# Swapping antibody residues against a DUF2312 protein

The target was a DUF2312 domain-containing protein from Rhodobacterales: MSELSNTQKRELIYVSERIKEIAVEKARLEEIRDTLDAGTKDLTESERRQRIYAVERLRRLDDERVEALALRRSYLDDA

The starting antibody Fv had a heavy chain (HC) and a light chain (LC), each numbered sequentially: VH: QVQLVQSGAEVKKPGASVKLSCKASGYKFKYFYLHWVRQAPGQSLEWLGWINPNSGETQYSQKFQDRVTITRDTSARTSYMELSSLRSGDTAVYFCARGSFFGRPGILDYWGKGTLVTVSS VL: DIQMTQSPDSLAVSLGERATINCKSSQSLLYFASTTNYLAWYQQKPGQPPKVLIYWASKRDSGVPDRFSASGSGTDFTLTISSLQAADVAVYYCHQTYQSPLTFGQGTKVEIK

Predicted starting complex, target first:
């Protein structure tokens, strides 16, 4: 019989919400990247910076998702 | 419950270094960033940097980049902050605090009690 | 660096009355890929570390009384204490986590009038 503390239960909810938020952020950034890639060749300086940011952030989001899933797993293993 | 236990007060002379510790308990240490924040007497809070305890990756405030080093020992669940080339303006209470959002610096939801560092001749 | 400016620097309010604290950032804290503002509010009592009250501009942390509320987006943010109690005497800080360095406002001291 395993028991999570009230703090751990709250943290499990938090990490589960974070995983959902990562999925939303990823979908939004993919949409931005794809829209800018499908447009004209003449990106503004602001749009070029936004595209670069989206590409780099998408890479980091994959790592963050892996780490969030590992954290969630560690709470479930403690249970 | 989450606890961050910090090392005791330090008195240092100008030009010396100080190394402070922050021992964590009650949570999955490697999954939450630790931040270091200081507060000079009567002043606002000043962020020094964070460490990702899983990877050891750090980010420092540019103001302190040449003088601060943040490290961790995951088996001891402890973070360390070393500040070198001390001057009187470094007199402050130094806090460690847990970042609540994994993989992205977030709110500082649990704080240590702070360590007073006094720099005087 | 993102500058965080609070107003007023100090505030005296009668028990049971409303306290309002403003925070302005030098750059938008609204993340374009979501609707999140990376702004938090902290309470600090003498001799204690800060305690988080509000995160993401408007969400109360667990255990924070309902009399604390916050709003704002972009560069202008407000913390409200709807009915001041003696336990609310403290210094309040806004804090941005949008970009490094993670800066704090100068603080607002709240006292009982």
């Amino acid at each position: 019989m395993s028991e999570l503390s009230n703090t751990q239960k709250r943290e499990l909810i938090y990490v589960s919400e974070r995983i959902k938020e990562i999925a939303v952020e990823k979908a939004r950034l993919e949409e931005i990247r794809d829209t800018l890639d499908a447009g004209t060749k003449d990106l503004t300086e602001s749009e070029r910076r936004q595209r670069i940011y989206a590409v780099e952030r998408l890479r980091r989001l994959d790592d963050e998702r892996v780490e969030a899933l590992a954290l969630r797993r560690s709470y479930l293993d403690d249970a | 419950q989450v606890q961050l236990v910090q090392s005791g007060a330090e008195v240092k002379k100008p030009g010396a270094s100080v190394k402070l510790s922050c021992k964590a308990s009650g949570y999955k240490f490697k999954y939450f960033y630790l931040h270091w924040v200081r507060q000079a007497p009567g002043q606002s809070l000043e962020w020094l940097g964070w460490i990702n305890p899983n990877s050891g990756e750090t980010q420092y405030s540019q103001k302190f980049q040449d003088r601060v080093t943040i490290t961790r020992d995951t088996s001891a669940r402890t973070s360390y902050m070393e500040l070198s080339s001390l001057r009187s303006g470094d007199t402050a209470v130094y806090f460690c605090a847990r970042g609540s959002f994994f993989g992205r610096p977030g709110i500082l939801d649990y704080w240590g009690k702070g360590t007073l560092v006094t720099v005087s001749s | 660096d993102i500058q965080m400016t609070q107003s007023p620097d100090s505030l005296a309010v009668s028990l049971g009355e409303r306290a309002t604290i403003n925070c302005k950032s030098s750059q938008s804290l609204l993340y374009f890929a979501s609707t999140t503002n990376y702004l938090a509010w902290y309470q600090q009592k003498p001799g204690q570390p800060p305690k988080v009250l509000i995160y993401w501009a408007s969400k109360r942390d667990s255990g924070v009384p309902d009399r604390f509320s916050a709003s704002g987006s972009g560069t202008d943010f407000t913390l409200t204490i709807s009915s001041l109690q003696a336990a609310d005497v403290a210094v309040y800080y806004c804090h941005q986590t949008y970009q490094s360095p993670l800066t704090f406002g100068q603080g607002t001291k709240v006292e009982i009038k």

Every structure and binding effect described here was predicted by computation rather than measured.

## HC tyrosine 31 to isoleucine, HC tyrosine 110 to arginine

We begin with two tyrosines of the starting design, our first parent. HC Tyr31 in CDR-H1 rested on target Ala70 and Leu71, while HC Tyr110 in CDR-H3 hydrogen-bonded to target Arg10.

With these swaps, predicted binding weakened, and the parent stayed. No reliable complex emerged, so we can only guess that the new arginine was repelled by target Arg10, or that isoleucine fitted less well.

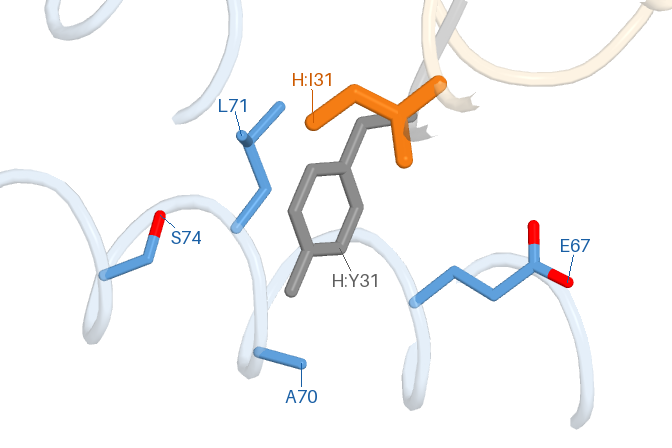
HC tyrosine 31 (gray) to isoleucine (orange), with target Ala70 and Leu71 among the blue residues. Throughout, dashed lines are the polar contacts of just the one model drawn; only those that persist from model to model count as bonds in the text.

## HC arginine 104 to isoleucine, HC isoleucine 107 to glycine

Both positions lay in CDR-H3. HC Arg104 grazed target Tyr53 and Arg57, and HC Ile107 just reached target Tyr14.

The computation gave weaker binding, and the swaps were dropped. The variant could not be placed with confidence, and such faint contacts hardly explained the loss. Perhaps glycine loosened the loop.

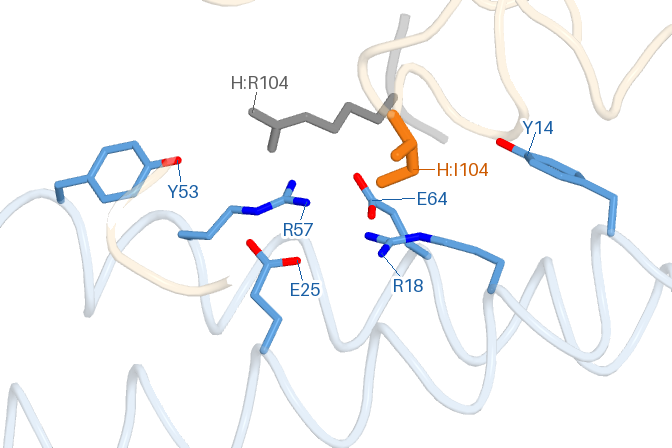
HC arginine 104 to isoleucine, with target Tyr14, Tyr53 and Arg57.

## HC asparagine 54 to glutamine

In CDR-H2, HC Asn54 brushed target Glu67.

The glutamine variant was predicted to be neither stronger nor weaker than the parent, which was retained. The longer amide still only skimmed target Glu67. Elsewhere, LC Tyr55 gained a hydrogen bond to target Glu17, without evident benefit.

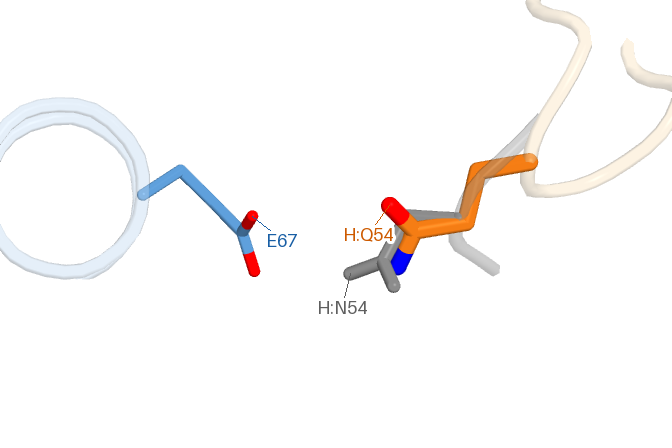
HC asparagine 54 to glutamine, with target Glu67.

## HC arginine 98 to lysine, LC tyrosine 31 to phenylalanine

HC Arg98 in CDR-H3 formed a salt bridge with target Glu11. LC Tyr31 in CDR-L1 lay against target Glu25 and Tyr53 and hydrogen-bonded to both.

What followed was a predicted impairment of binding, and neither swap was kept. There was no trustworthy structure to inspect. Lysine preserves the charge but lacks arginine's reach, and phenylalanine has no hydroxyl, so either could have cost a polar contact.

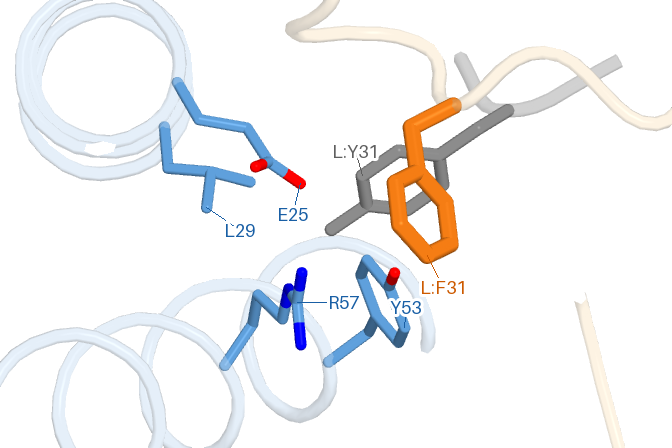
LC tyrosine 31 to phenylalanine, with target Glu25 and Tyr53.

## LC tyrosine 31 to aspartate, LC serine 62 to tryptophan

Here again was LC Tyr31, bonded to target Glu25 and Tyr53. This time it was swapped along with LC Ser62 in CDR-L2, which scarcely met target Arg10.

These swaps were predicted to favor complex formation, and the variant became the parent. LC Asp31 kept the hydrogen bond to target Tyr53 and added a salt bridge to target Arg57, while LC Trp62 lay against target Arg10. Both were chemically plausible: an acid facing one arginine, and a broad ring covering another.

The surroundings shifted too. HC Lys28 hydrogen-bonded to target Ser74, the LC Ala33 backbone did so to target Arg28, and HC Phe102 reached target Glu64. Meanwhile LC Phe32 left target Leu29, and LC Tyr55 left target Tyr14. Neither swap could be credited alone.

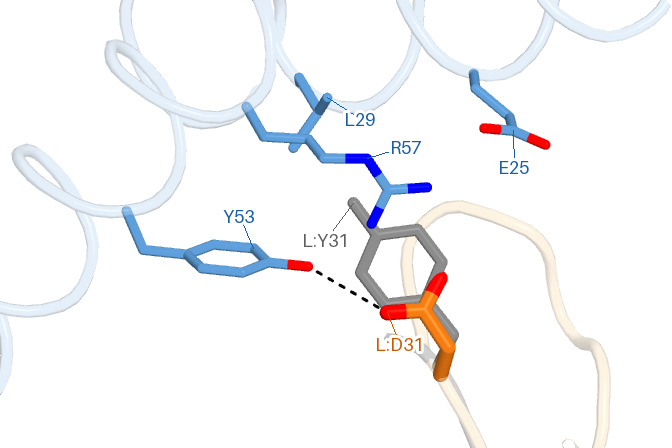
LC tyrosine 31 to aspartate, with target Glu25, Tyr53 and Arg57.

## HC arginine 98 to asparagine, LC phenylalanine 32 to tryptophan

In the new parent, HC Arg98 still paired with target Glu11, and LC Phe32 in CDR-L1 leaned on target Ile32.

After these swaps, the binder showed a large loss in predicted affinity, and the parent stood. No dependable pose was found. Neutral asparagine cannot make a salt bridge, though the bulkier tryptophan may also have interfered.

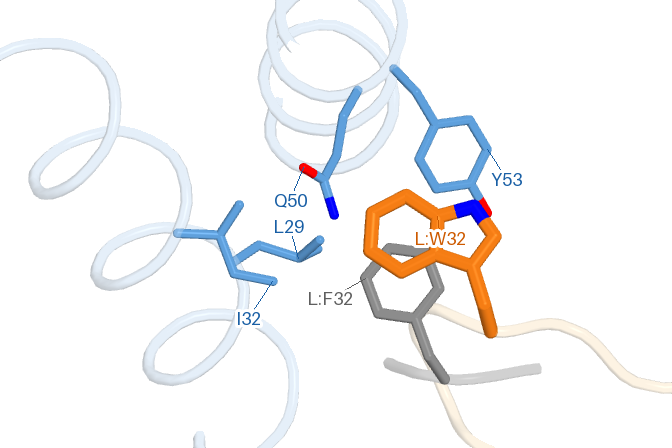
LC phenylalanine 32 to tryptophan, with target Leu29 and Ile32.

## HC asparagine 52 to arginine, HC arginine 104 to valine

HC Asn52 in CDR-H2 had no lasting partner on the target. HC Arg104 by now lay against target Tyr14 and hydrogen-bonded to it.

With both swaps, predicted binding held about steady, so the parent remained. HC Arg52 formed a salt bridge with target Glu67, which also gained a hydrogen bond from HC Asn54, but HC Val104 lost touch with the target. Gain and loss may have cancelled.

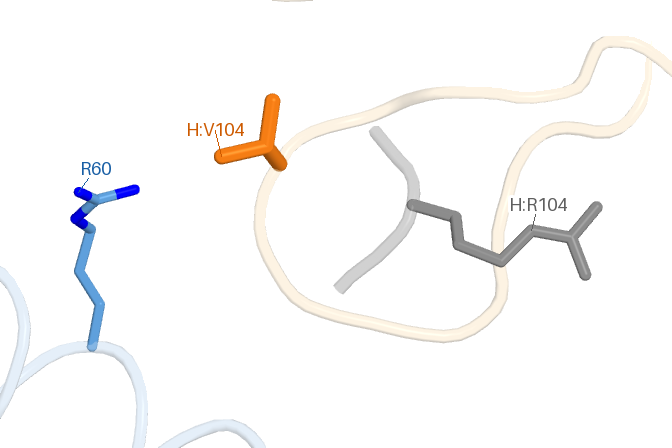
HC arginine 104 to valine, with target Arg60 and the parent laid onto the new pose.

## HC tyrosine 110 to asparagine, LC serine 34 to glutamate

HC Tyr110 now rested on target Thr7, and LC Ser34 in CDR-L1 sat against target Glu25.

The computed result was much weaker binding, and the variant was discarded. Without a credible complex, the cause stayed uncertain. Putting a glutamate beside target Glu25 probably brought repulsion, and losing the tyrosine ring may have added to the cost.

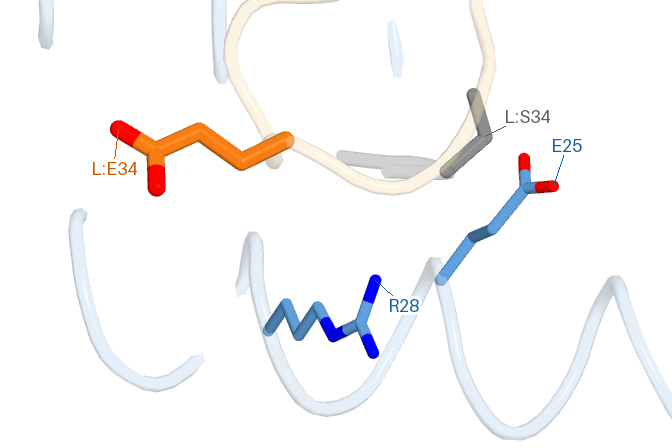
LC serine 34 to glutamate, laid onto the parent's pose, with target Glu25 and Arg28.

## HC lysine 28 to proline, HC arginine 98 to tyrosine

HC Lys28 in CDR-H1 stretched across target Leu71, Ser74 and Tyr75, hydrogen-bonding to that serine and forming a salt bridge with target Asp78. HC Arg98 held target Glu11.

Compared with the parent, this variant was by far the weaker predicted binder, and it went no further. Its placement was unresolved, but removing the positive partners of two target acids at once was a likely cause.

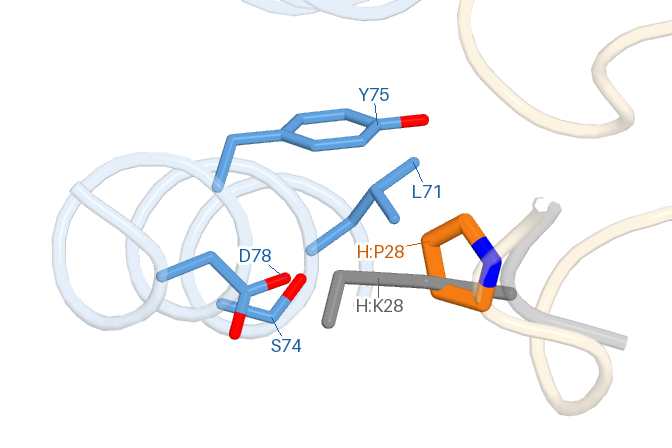
HC lysine 28 to proline, with target Leu71, Ser74, Tyr75 and Asp78.

## LC serine 34 to alanine, LC tryptophan 56 to leucine

LC Ser34 touched target Glu25, while LC Trp56 in CDR-L2 lightly met target Tyr14 and Glu21.

The predicted consequence was impaired binding, so the parent was kept. LC Ala34 only grazed target Arg28, and LC Leu56 only grazed target Glu21. HC Asp109 gained a salt bridge with target Arg10, but that arginine also came near the like-charged HC Arg98. HC Lys28 slipped off target Leu71, and HC Phe102 off target Glu64. Trimming these side chains may have changed how the whole antibody sat.

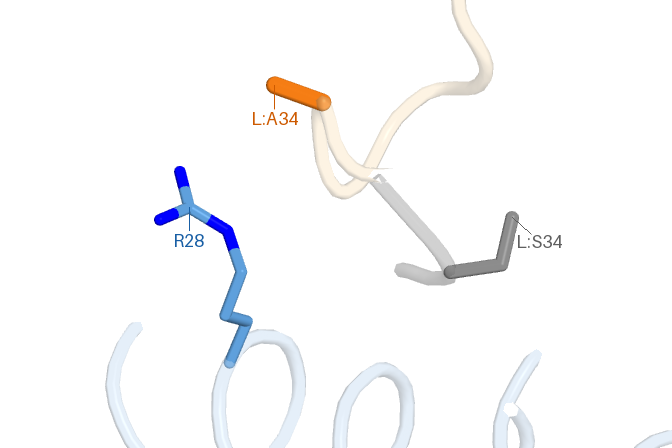
LC serine 34 to alanine, with target Arg28 and the parent laid onto the new pose.

## HC tyrosine 110 to methionine, LC tyrosine 38 to proline

HC Tyr110 covered target Thr7, and LC Tyr38 in CDR-L1 just reached target Arg57.

This pair was predicted to disfavor complex formation and was set aside. HC Met110 merely brushed target Arg10, and LC Pro38 found no steady partner. Nearby, LC Thr35 engaged target Val24 and Glu25, while LC Ser34 traded target Glu25 for a backbone hydrogen bond to target Arg28. HC Phe102 lost target Glu64. Proline may have reshaped CDR-L1, and the new contacts apparently did not repay the losses.

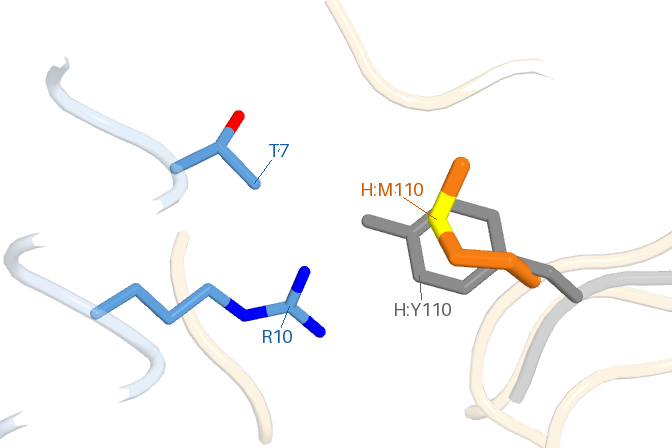
HC tyrosine 110 to methionine, with target Thr7 and Arg10.

## HC tyrosine 31 to phenylalanine, HC phenylalanine 101 to lysine

HC Tyr31 lay on target Ala70 and Leu71, and HC Phe101 in CDR-H3 lay on target Val15 and Ala68.

After these swaps, the binder showed a gain in predicted affinity and became the parent. HC Phe31 kept the same contacts, suggesting that the hydroxyl was dispensable on this nonpolar patch. HC Lys101 exchanged hydrophobic packing for a salt bridge with target Glu67. That pairing plausibly helped, although neither swap was tried alone.

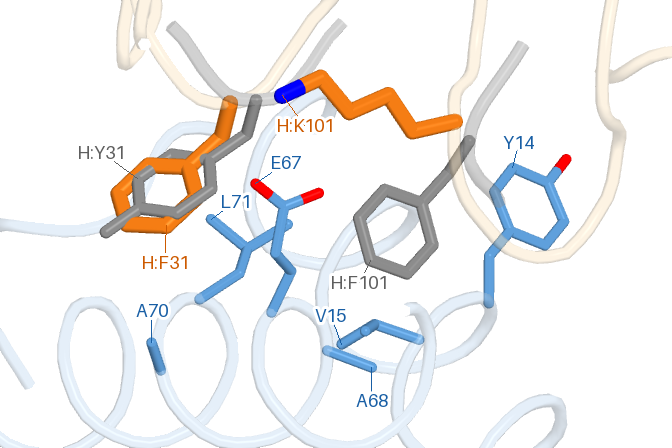
HC tyrosine 31 to phenylalanine and HC phenylalanine 101 to lysine, with target Val15, Glu67, Ala68, Ala70 and Leu71.

## HC glycine 103 to proline, LC tryptophan 62 to serine

HC Gly103 in CDR-H3 skimmed target Tyr14 and Arg18, and LC Trp62 covered target Arg10.

With these swaps, modelled binding weakened, and the parent stayed. HC Pro103 pressed on target Arg18, LC Ser62 hydrogen-bonded to target Arg10, and LC Phe32 reached target Gln50. A hydrogen bond may have been a poor substitute for the broad ring, or proline may have strained CDR-H3.

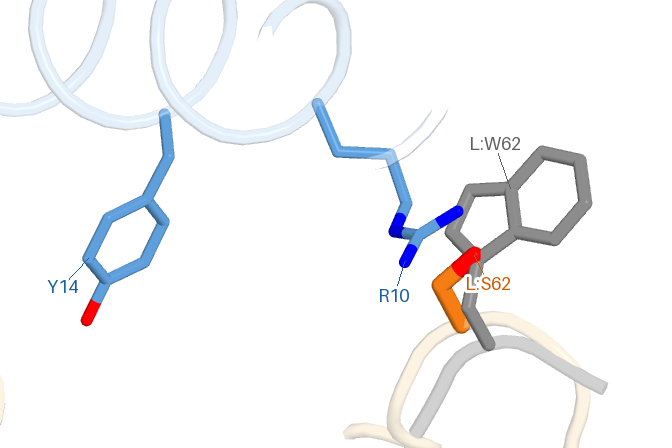
LC tryptophan 62 to serine, with target Arg10 and Tyr14.

## HC glycine 103 to threonine

Next, HC Gly103, with its faint contacts to target Tyr14 and Arg18, was swapped alone.

Computed binding was essentially unaltered, and glycine was retained. HC Thr103 settled against target Tyr14 and Val15. So there was room for a side chain, but the added contacts did not translate into a predicted advantage.

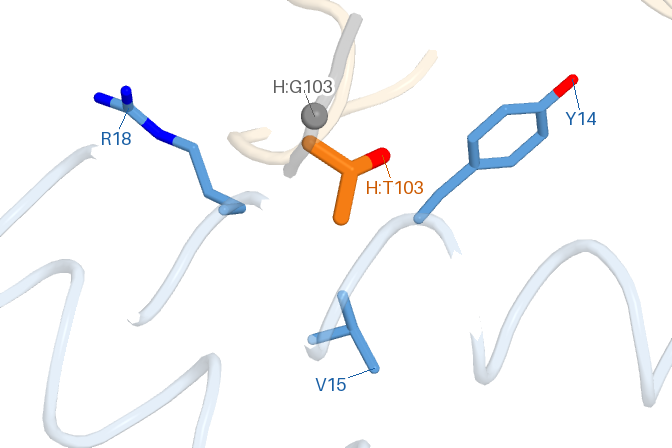
HC glycine 103 to threonine, with target Tyr14, Val15 and Arg18.

## HC lysine 101 to tyrosine, HC glycine 103 to aspartate

HC Lys101 held its salt bridge with target Glu67, and HC Gly103 again lay at the edge of target Tyr14 and Arg18.

This variant was a weaker predicted binder than its parent and was dropped. HC Tyr101 contacted target Val15, Ala68 and Leu71 and hydrogen-bonded to that alanine's backbone. However, the salt bridge was gone, HC Asp103 had no steady partner, and HC Phe102 lost target Leu71. Position 101 may suit a positive charge better than a ring, though the aspartate clouded the comparison.

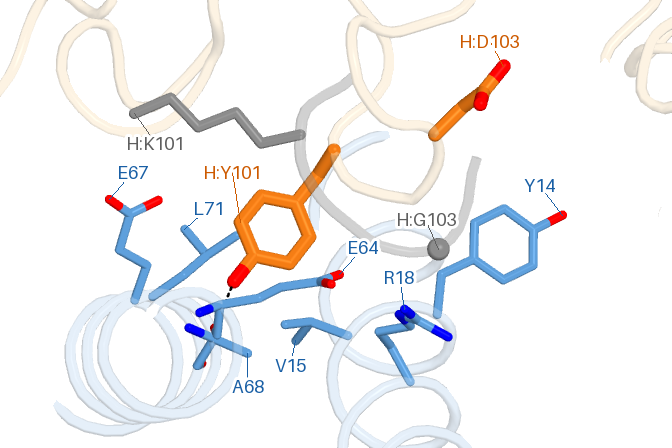
HC lysine 101 to tyrosine and HC glycine 103 to aspartate, with target Val15, Arg18, Glu67, Ala68 and Leu71.

## LC aspartate 31 to glutamate, LC alanine 33 to glycine

Back in CDR-L1, LC Asp31 bonded to target Tyr53 and Arg57. LC Ala33 touched target Leu29, and its backbone hydrogen-bonded to target Arg28.

After these swaps, predicted affinity fell below that of the parent, which stood. LC Glu31 kept both partners, but LC Gly33 made only glancing contacts, and HC Lys28 lost its hydrogen bond to target Ser74. LC Phe32 reached target Gln50, and target Arg10 again paired with HC Asp109 while approaching HC Arg98. The missing methyl group or the longer acid may have unsettled the fit.

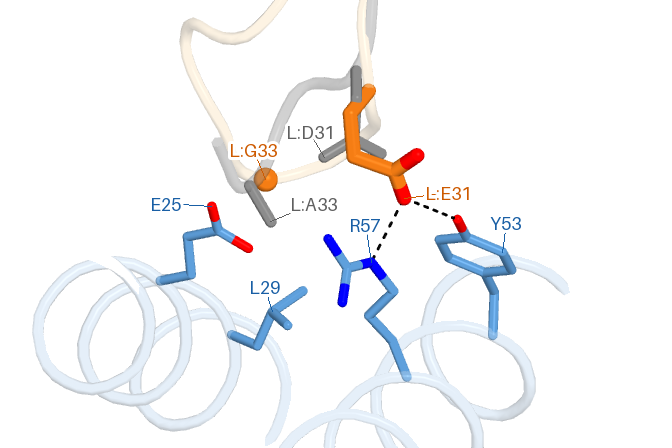
LC aspartate 31 to glutamate and LC alanine 33 to glycine, with target Leu29, Tyr53 and Arg57.

## HC phenylalanine 102 to valine

HC Phe102 in CDR-H3 spread across target Val15, Glu64, Glu67, Ala68 and Leu71.

The swap was predicted to favor complex formation and was carried forward. HC Val102 kept target Glu64, Glu67 and Ala68, while HC Lys101 now lay against target Glu67 as well as pairing with its charge. Here a single swap earned the credit. The smaller side chain may have let the neighboring lysine settle closer.

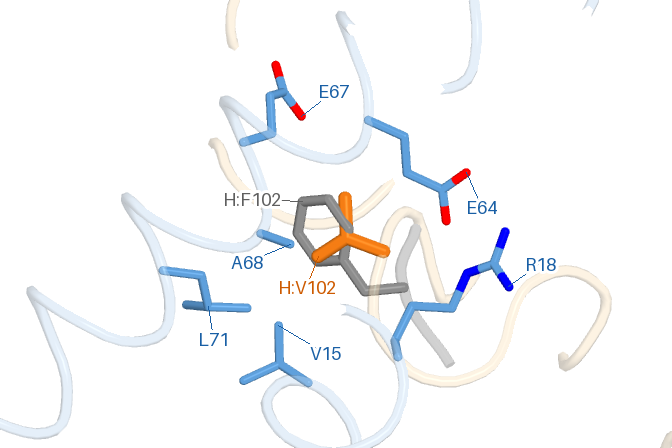
HC phenylalanine 102 to valine, with target Val15, Glu64, Glu67, Ala68 and Leu71.

## The swaps carried forward

That variant was the best overall, and its predicted binding was far better than the starting design's. It carried HC tyrosine 31 to phenylalanine, HC phenylalanine 101 to lysine, HC phenylalanine 102 to valine, LC tyrosine 31 to aspartate and LC serine 62 to tryptophan. Its complex was modelled with confidence.

Its sequence was: VH: QVQLVQSGAEVKKPGASVKLSCKASGYKFKFFYLHWVRQAPGQSLEWLGWINPNSGETQYSQKFQDRVTITRDTSARTSYMELSSLRSGDTAVYFCARGSKVGRPGILDYWGKGTLVTVSS VL: DIQMTQSPDSLAVSLGERATINCKSSQSLLDFASTTNYLAWYQQKPGQPPKVLIYWASKRDWGVPDRFSASGSGTDFTLTISSLQAADVAVYYCHQTYQSPLTFGQGTKVEIK

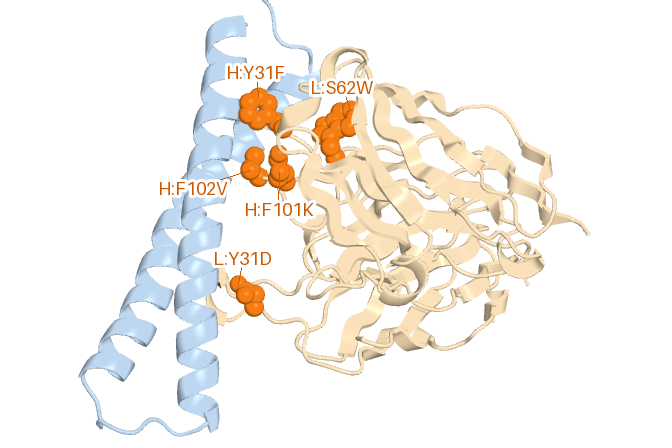
The final complex, with the target pale blue, the binder pale orange and the side chains that differ from the start as orange spheres.

So what did this target want? The predictions favored complementary charges along its helices: HC Lys28, Arg98 and Lys101 facing target Asp78, Glu11 and Glu67, respectively. They also favored a short acid at LC 31 facing target Arg57 and Tyr53, even with the like-charged target Glu25 close by.

Around those charges, the favored design placed rings at HC 31 on target Ala70 and Leu71, HC 32 on target Glu11, HC 110 on target Thr7, LC 32 on target Ile32 and LC 62 on target Arg10. HC Arg104 lay along target Tyr14. Compact side chains served elsewhere: HC Val102 by target Glu64, Glu67 and Ala68, LC Ala33 on target Leu29, and LC Ser34 on target Glu25.

The warnings were less certain, because they all came from paired swaps. The predictions went against every variant that replaced HC Arg98 or HC Tyr110, introduced proline or glycine into a loop, or put an acid at LC 34. Above all, they favored matched charge and fit over simply touching more of the target.